# Substitutions in a minibinder against a tetratricopeptide repeat protein

The starting design is a 64-residue minibinder with two helices, set against a tetratricopeptide repeat group 5 domain-containing protein from Gammaproteobacteria.

Target: MESILMQAIALREQKQYQASRDTLASLLSNEVFAARAHLHIAWSYDNEGKERRAIEHYLQALSGSLSSDERFDTLFGLASTYRSLGQYHEALEFFEQTLVAYPDALEVQPFYAMCLYNLGRHKEAVSLLLKLLLSTTDKAEIKEYQRAIALYANDLDRTW

Starting design: MSLEEKRALLARLKRRMRGLIFNNTEVSKARIATGSEELARLEAEINREMDETLAAAEEVEAQI

Predicted structure:
Amino acid sequence: MESILMQAIALREQKQYQASRDTLASLLSNEVFAARAHLHIAWSYDNEGKERRAIEHYLQALSGSLSSDERFDTLFGLASTYRSLGQYHEALEFFEQTLVAYPDALEVQPFYAMCLYNLGRHKEAVSLLLKLLLSTTDKAEIKEYQRAIALYANDLDRTW
Amino acid sequence: MSLEEKRALLARLKRRMRGLIFNNTEVSKARIATGSEELARLEAEINREMDETLAAAEEVEAQI
């Protein structure tokens, strides 16, 4: 079964998207592998710019049995694909689900912030990115100002 | 390389592959929407990295 998944990945990389999906289709009737097959099918549709079809398969994957890593990939991919369609409220919902389930996945936060920006929640987006900067930077020049940055990250409109 | 070291390497290659898959789908959507040759070059680079990572992962997995 893993070899079938690897074969499907290779076909997708060669831009043989339908062939990749045909390879995965044999796994859809197997309850152990169906959700994983849906995830890879969703990625192949994203590679073709067929986001609405990708979303259908991301949702099918979420309803099935996935490893922790596969569930993360599904939630994150689903959120990002909703954002690509301009469906920002749906994207935000799945970014939030991703961050609740995977609070240490710092790689999600920039995309979550971009989604907040798309929704006009600019202060929240900037606040989140400033906090992320402070928690991830090793640059002494920025760290020397961290108390001031953190002060304003908690309330960007605040003046004294 | 010990079995423990091979499992650690495989885990690292799988994590790298997950990041590459995400970048690949994002760039593909953008390339298709825009027709950008710059994004097509980036997509090709990501595909090469995915090929290398997959081959390395298959080689390590076969030794476990």

The binder's first helix makes most of the contacts. Its Arg18 pairs with target Asp69 and Asp73, its Phe22 rests against target Phe76, Ser80 and Phe111, and its Lys29 hydrogen-bonds to target Thr81 and Ser84. The second helix lies near target Met6, Glu13 and Lys15.

All structures and binding effects here are computed, and would need experiments to confirm them. Each step makes substitutions in the baseline, the best binder so far.

## Asn23Ser, Asn24Gln, Glu58Tyr

What do Asn23Ser, Asn24Gln and Glu58Tyr do together? Predicted binding is improved, and all three carry forward. The longer Gln24 keeps the hydrogen bond to target Asn47, position 23 still has no steady contact, and Tyr58 gives up the contact with target Met6. Binder Arg31 gains a hydrogen bond to target Tyr17, but other contacts are lost, leaving no obvious cause.

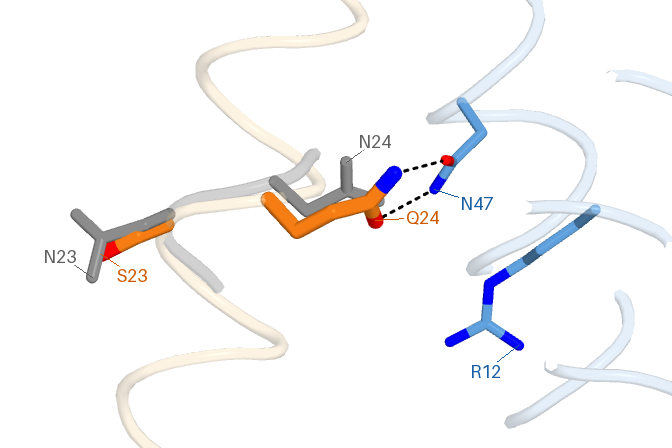
Asn24Gln and Asn23Ser with target Arg12 and Asn47, showing old side chains in gray, new ones in orange and target residues in blue. In every panel, a dashed line is a polar contact in that particular model; a bond that most other predictions lack is treated as absent in the text.

## Thr25Met, Ser28Asp, Asn47Ser

How does the binder fare with Thr25Met, Ser28Asp and Asn47Ser? Predicted binding is improved, making this the baseline. Thr25 touched only target Asp46, while Met25 also reaches target Trp43, plausibly because a long, flexible side chain can settle against the ring. Asp28, like the serine, hydrogen-bonds to target Asn47. On the second helix, Ser47 trades contact with target Glu13 for a hydrogen bond to target Lys15. Any of these could contribute.

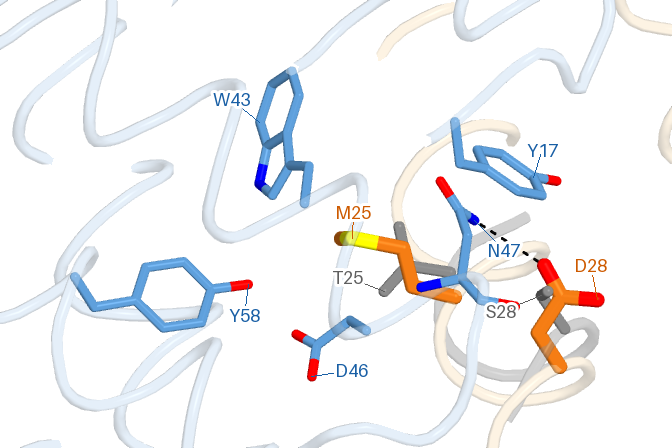
Thr25Met and Ser28Asp with target Trp43, Asp46 and Asn47.

## Arg15Lys, Ala57Val, Tyr58Glu

What comes of Arg15Lys, Ala57Val and Tyr58Glu? They improve predicted binding and join the baseline. Binder Lys15 just grazes target Glu107, where the arginine had no steady partner, and positions 57 and 58 stay out of regular contact. Binder Gln24 regains a hydrogen bond to target Asn47 that lapsed in the previous step. These small shifts explain little.

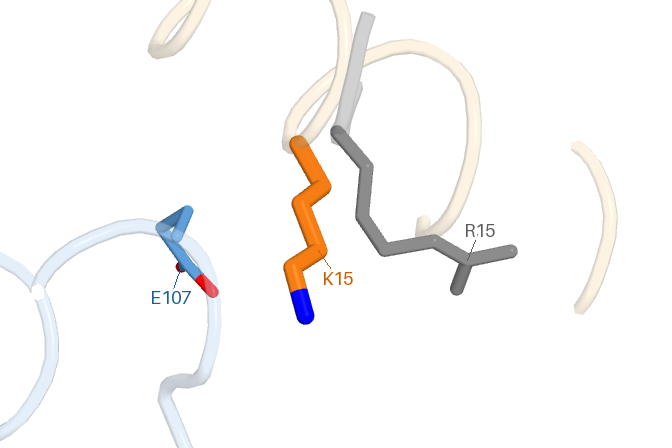
Arg15Lys with target Glu107.

## Arg18His, Phe22Leu, Glu43Ile

What happens with Arg18His, Phe22Leu and Glu43Ile? Predicted binding is sharply reduced, and no reliable pose emerges. Histidine is shorter than arginine and mostly neutral, so it probably cannot bridge target Asp69 and Asp73. Leucine offers target Phe76 and Phe111 no ring, and isoleucine cannot keep the salt bridge to target Lys15.

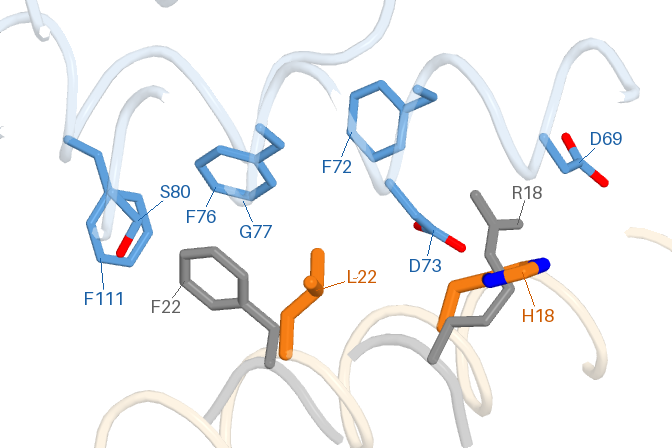
Arg18His and Phe22Leu with target Asp69, Asp73, Phe76 and Phe111.

## Ile21Met, Phe22Val, Ile32Thr

Where do Ile21Met, Phe22Val and Ile32Thr lead? To greatly reduced predicted binding, with the binder's placement uncertain. The two isoleucines lay against target Trp43 and Glu48, respectively. All three substitutions reshape nonpolar contacts, and valine seems too small to cover the aromatic patch under Phe22.

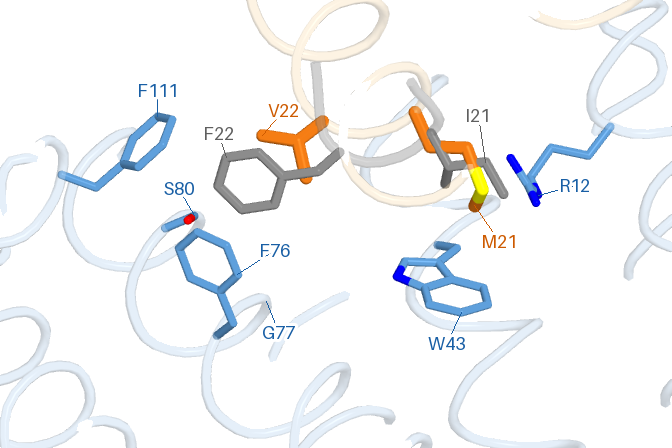
Phe22Val and Ile21Met with target Trp43, Phe76 and Phe111.

## Arg18Glu, Met25Gly, Leu54Asp

What is the effect of Arg18Glu, Met25Gly and Leu54Asp? Predicted binding is much reduced, and the complex cannot be modelled with confidence. Glu18 would face target Asp69 and Asp73 with like charge. Glycine removes the side chain covering target Trp43 and tends to loosen helices, while Asp54 puts an acid where leucine brushed target Glu13.

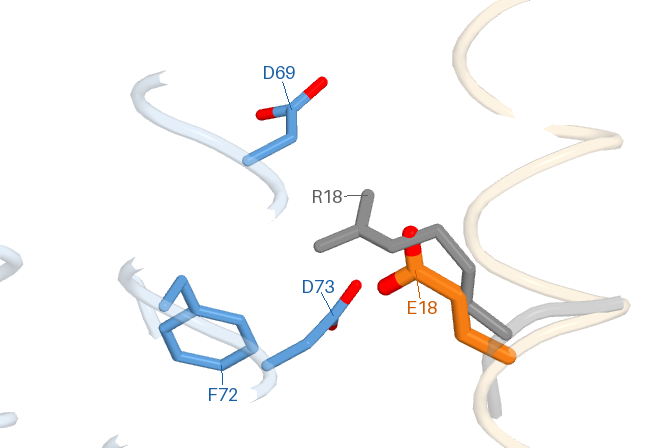
Arg18Glu with target Asp69, Phe72 and Asp73.

## Asp28Ala, Lys29Arg, Ser47Asp

How do Asp28Ala, Lys29Arg and Ser47Asp play out? Predicted binding is strongly reduced. Ala28 loses the hydrogen bond to target Asn47, which may matter. Yet Arg29 keeps the lysine's contacts and adds a salt bridge to target Asp46 and a hydrogen bond to target Ser80, while binder Asp47 forms a salt bridge with target Lys15. The contacts do not account for so large a drop.

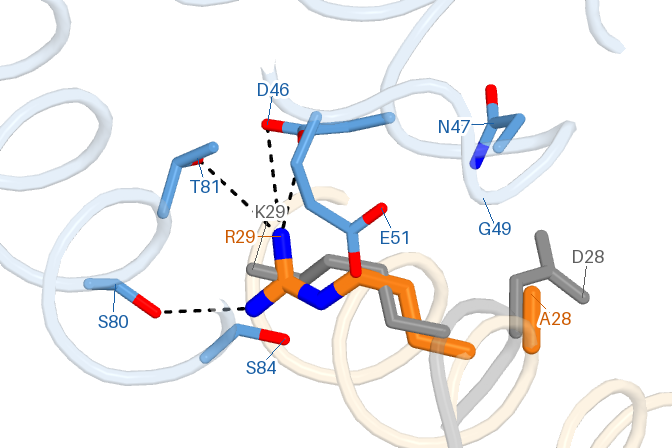
Lys29Arg and Asp28Ala with target Asp46, Asn47, Ser80 and Ser84.

## Lys6Trp, Phe22Lys, Glu26Arg

What follows from Lys6Trp, Phe22Lys and Glu26Arg? A large reduction in predicted binding, without a dependable pose. Binder Lys6 had no steady contact, so the other two are likelier causes. Lys22 would bring a charge onto the target's aromatic patch, and Arg26 replaces the acid that hydrogen-bonded to target Ser80.

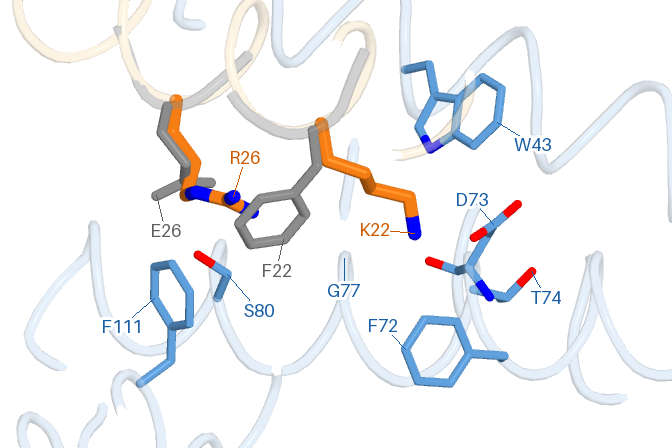
Phe22Lys and Glu26Arg laid onto the baseline's pose, with target Ser80 and Phe111.

## Gln24Trp, Asp28Tyr, Ser47Gln

What if the binder takes Gln24Trp, Asp28Tyr and Ser47Gln? Predicted binding is heavily reduced, and the pose becomes uncertain. Gln24 and Asp28 both hydrogen-bonded to target Asn47, and two bulky rings may crowd that polar spot. Binder Gln47 also lengthens the side chain that bonded to target Lys15.

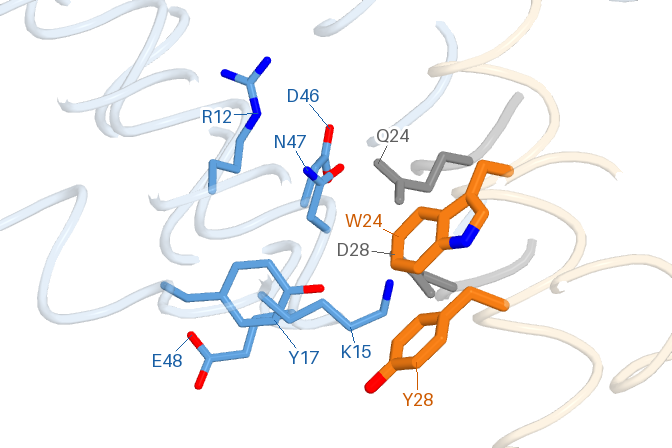
Gln24Trp and Asp28Tyr with target Lys15, Tyr17 and Asn47.

## Lys15Tyr, Ile21Gln, Ile32Tyr

What do Lys15Tyr, Ile21Gln and Ile32Tyr bring? Reduced predicted binding, so the baseline stands. Tyr15 gains a hydrogen bond to target Glu107, Gln21 gains one to target Arg12 while staying on target Trp43, and Tyr32 extends from target Glu48 to Gly49. However, binder Arg18 loses its packing and salt bridge with target Asp69, which may outweigh those additions.

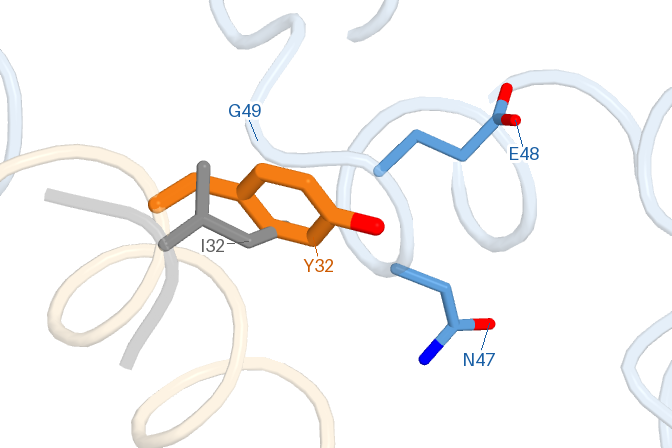
Ile32Tyr with target Asn47, Glu48 and Gly49.

## Phe22Lys, Asp28Arg, Leu42Gln

How about Phe22Lys with Asp28Arg and Leu42Gln? Predicted binding is steeply reduced, and the binder finds no clear position. Lysine again replaces the ring facing target Phe76 and Phe111, and arginine may be too long for the aspartate's bond to target Asn47. Binder Leu42 had no steady target contact.

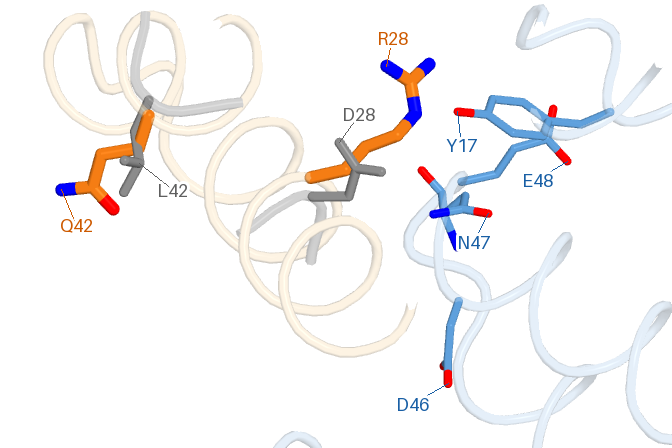
Asp28Arg and Leu42Gln laid onto the baseline's pose, with target Asp46 and Asn47.

## Met25Ile, Asp28Glu, Lys29Val

What results from Met25Ile, Asp28Glu and Lys29Val? Predicted binding is far lower, with no trustworthy pose. Valine cannot make the lysine's hydrogen bonds to target Thr81 and Ser84. Branched Ile25 may fit target Trp43 less well than methionine, and Glu28 lengthens the acid that met target Asn47.

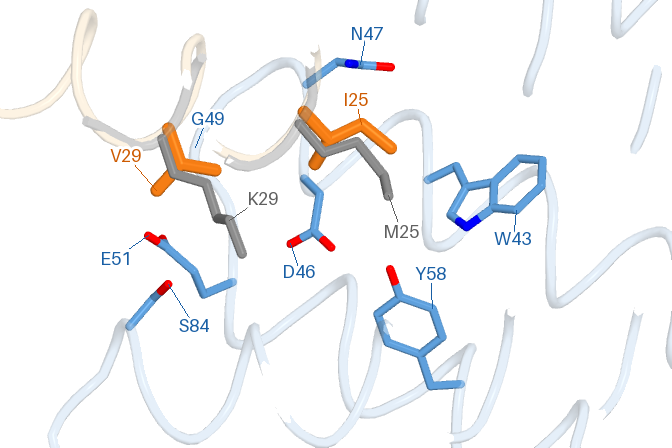
Lys29Val and Met25Ile laid onto the baseline's pose, with target Trp43, Asp46 and Ser84.

## Phe22Lys, Asp28Ser, Lys29Arg

How does Phe22Lys fare alongside Asp28Ser and Lys29Arg? Predicted binding is again greatly reduced, and the pose is unresolved. Ser28 and Arg29 have each reached their target partners in earlier designs, so losing the ring against target Phe76 and Phe111 is the likeliest reason the pose fails.

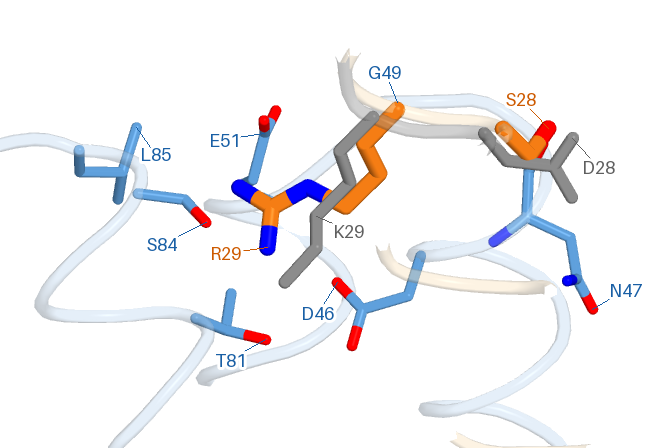
Lys29Arg and Asp28Ser laid onto the baseline's pose, with target Asp46, Asn47 and Ser84.

## Arg18Lys, Met25His, Lys29Met

What changes with Arg18Lys, Met25His and Lys29Met? Predicted binding is severely reduced, leaving no convincing complex. Lys18 keeps the charge but lacks arginine's broad tip, which may be needed to span target Asp69 and Asp73. His25 is more polar against target Trp43, and Met29 has no amine for target Thr81 and Ser84.

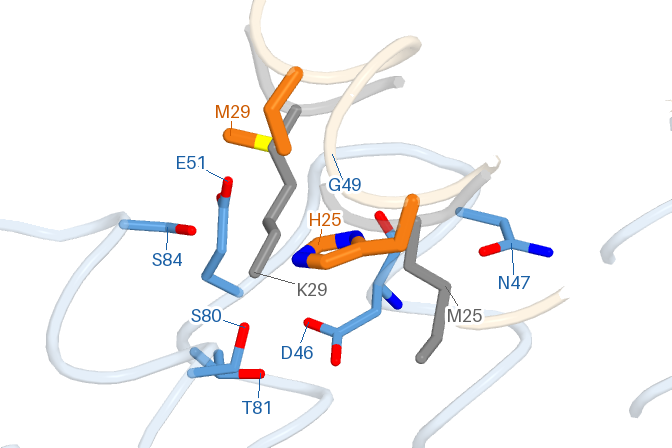
Lys29Met and Met25His with target Asp46, Thr81 and Ser84.

## Met25Phe, Glu26Leu, Asp28Asn

What do Met25Phe, Glu26Leu and Asp28Asn add up to? Much reduced predicted binding and an unreliable pose. Leucine cannot keep the hydrogen bond to target Ser80, and a rigid ring may sit awkwardly against target Trp43 and Asp46. Asn28 could in principle still bond to target Asn47.

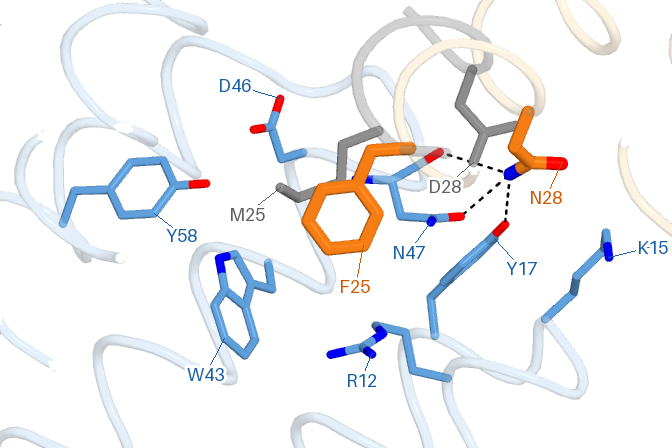
Met25Phe and Asp28Asn with target Trp43, Asp46 and Asn47.

## Arg18Met, Phe22Met, Glu26Pro

What is the outcome of Arg18Met, Phe22Met and Glu26Pro? Predicted binding is sharply reduced, with no credible placement. The methionines remove the charge facing target Asp69 and Asp73 and the ring facing target Phe76. Proline cannot replace the bond to target Ser80 and may kink the main binding helix.

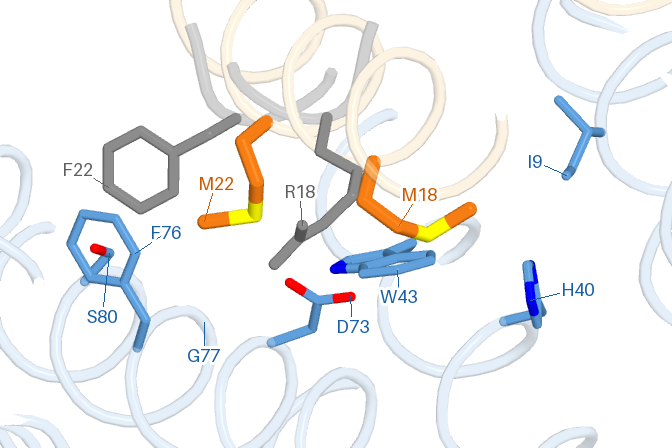
Arg18Met and Phe22Met with target Asp73, Phe76 and Ser80.

## Gln24Asn, Met25Tyr, Asp28Ser

How does the design respond to Gln24Asn, Met25Tyr and Asp28Ser? Predicted binding is strongly reduced. Asn24 and Ser28 still hydrogen-bond to target Asn47, which Tyr25 touches along with target Trp43 and Asp46. Binder Lys29 swaps its bond to target Thr81 for a salt bridge with target Asp46, and binder Asp51 nears the like-charged target Glu13. These shifts may contribute, but hardly explain the size of the loss.

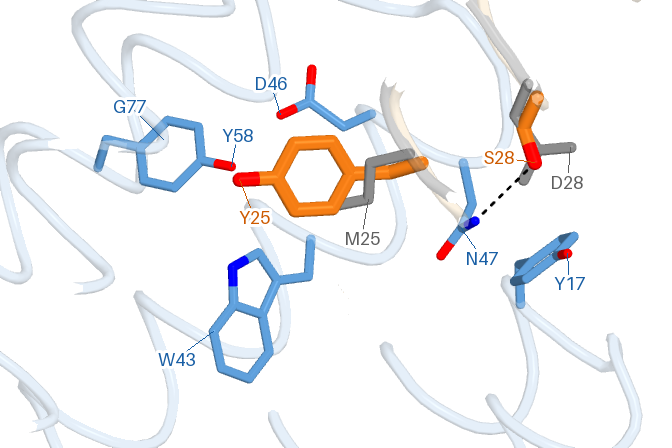
Met25Tyr and Asp28Ser with target Trp43, Asp46 and Asn47.

## The resulting design

The best design comes from the third step and carries Arg15Lys, Asn23Ser, Asn24Gln, Thr25Met, Ser28Asp, Asn47Ser and Ala57Val. Its predicted binding is far better than the start's, and its interface is modelled with confidence.

Final design: MSLEEKRALLARLKKRMRGLIFSQMEVDKARIATGSEELARLEAEISREMDETLAAVEEVEAQI

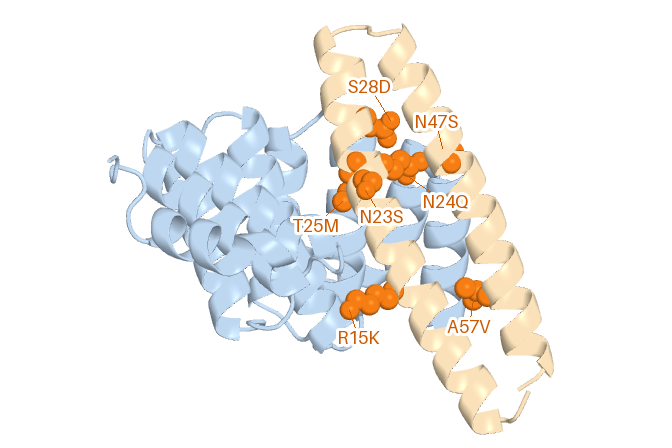
The final complex, with the target pale blue, the binder pale orange and side chains that differ from the start as orange spheres.

## What this target wants

Substitutions always came in groups, so each preference is an inference. The predictions favor arginine at binder position 18 for target Asp69 and Asp73, phenylalanine at 22 for target Phe76 and Phe111, flexible methionine at 25 for target Trp43, and lysine at 29 for target Thr81 and Ser84. Every variant replacing any of these has much lower predicted binding.

Around them, the models favor polar Gln24 and Asp28 for target Asn47, Glu26 for target Ser80, and nonpolar Ile21 and Ile32 against target Trp43 and Glu48. On the binder's second helix, Glu43 and Ser47 engage target Lys15.

The predictions argue against an acid at binder position 18, a charged or smaller residue at 22, rings at 24, 25 or 28, and glycine or proline midway along the first helix. Extra hydrogen bonds and salt bridges are no guarantee, since variants can gain them and still lose predicted binding.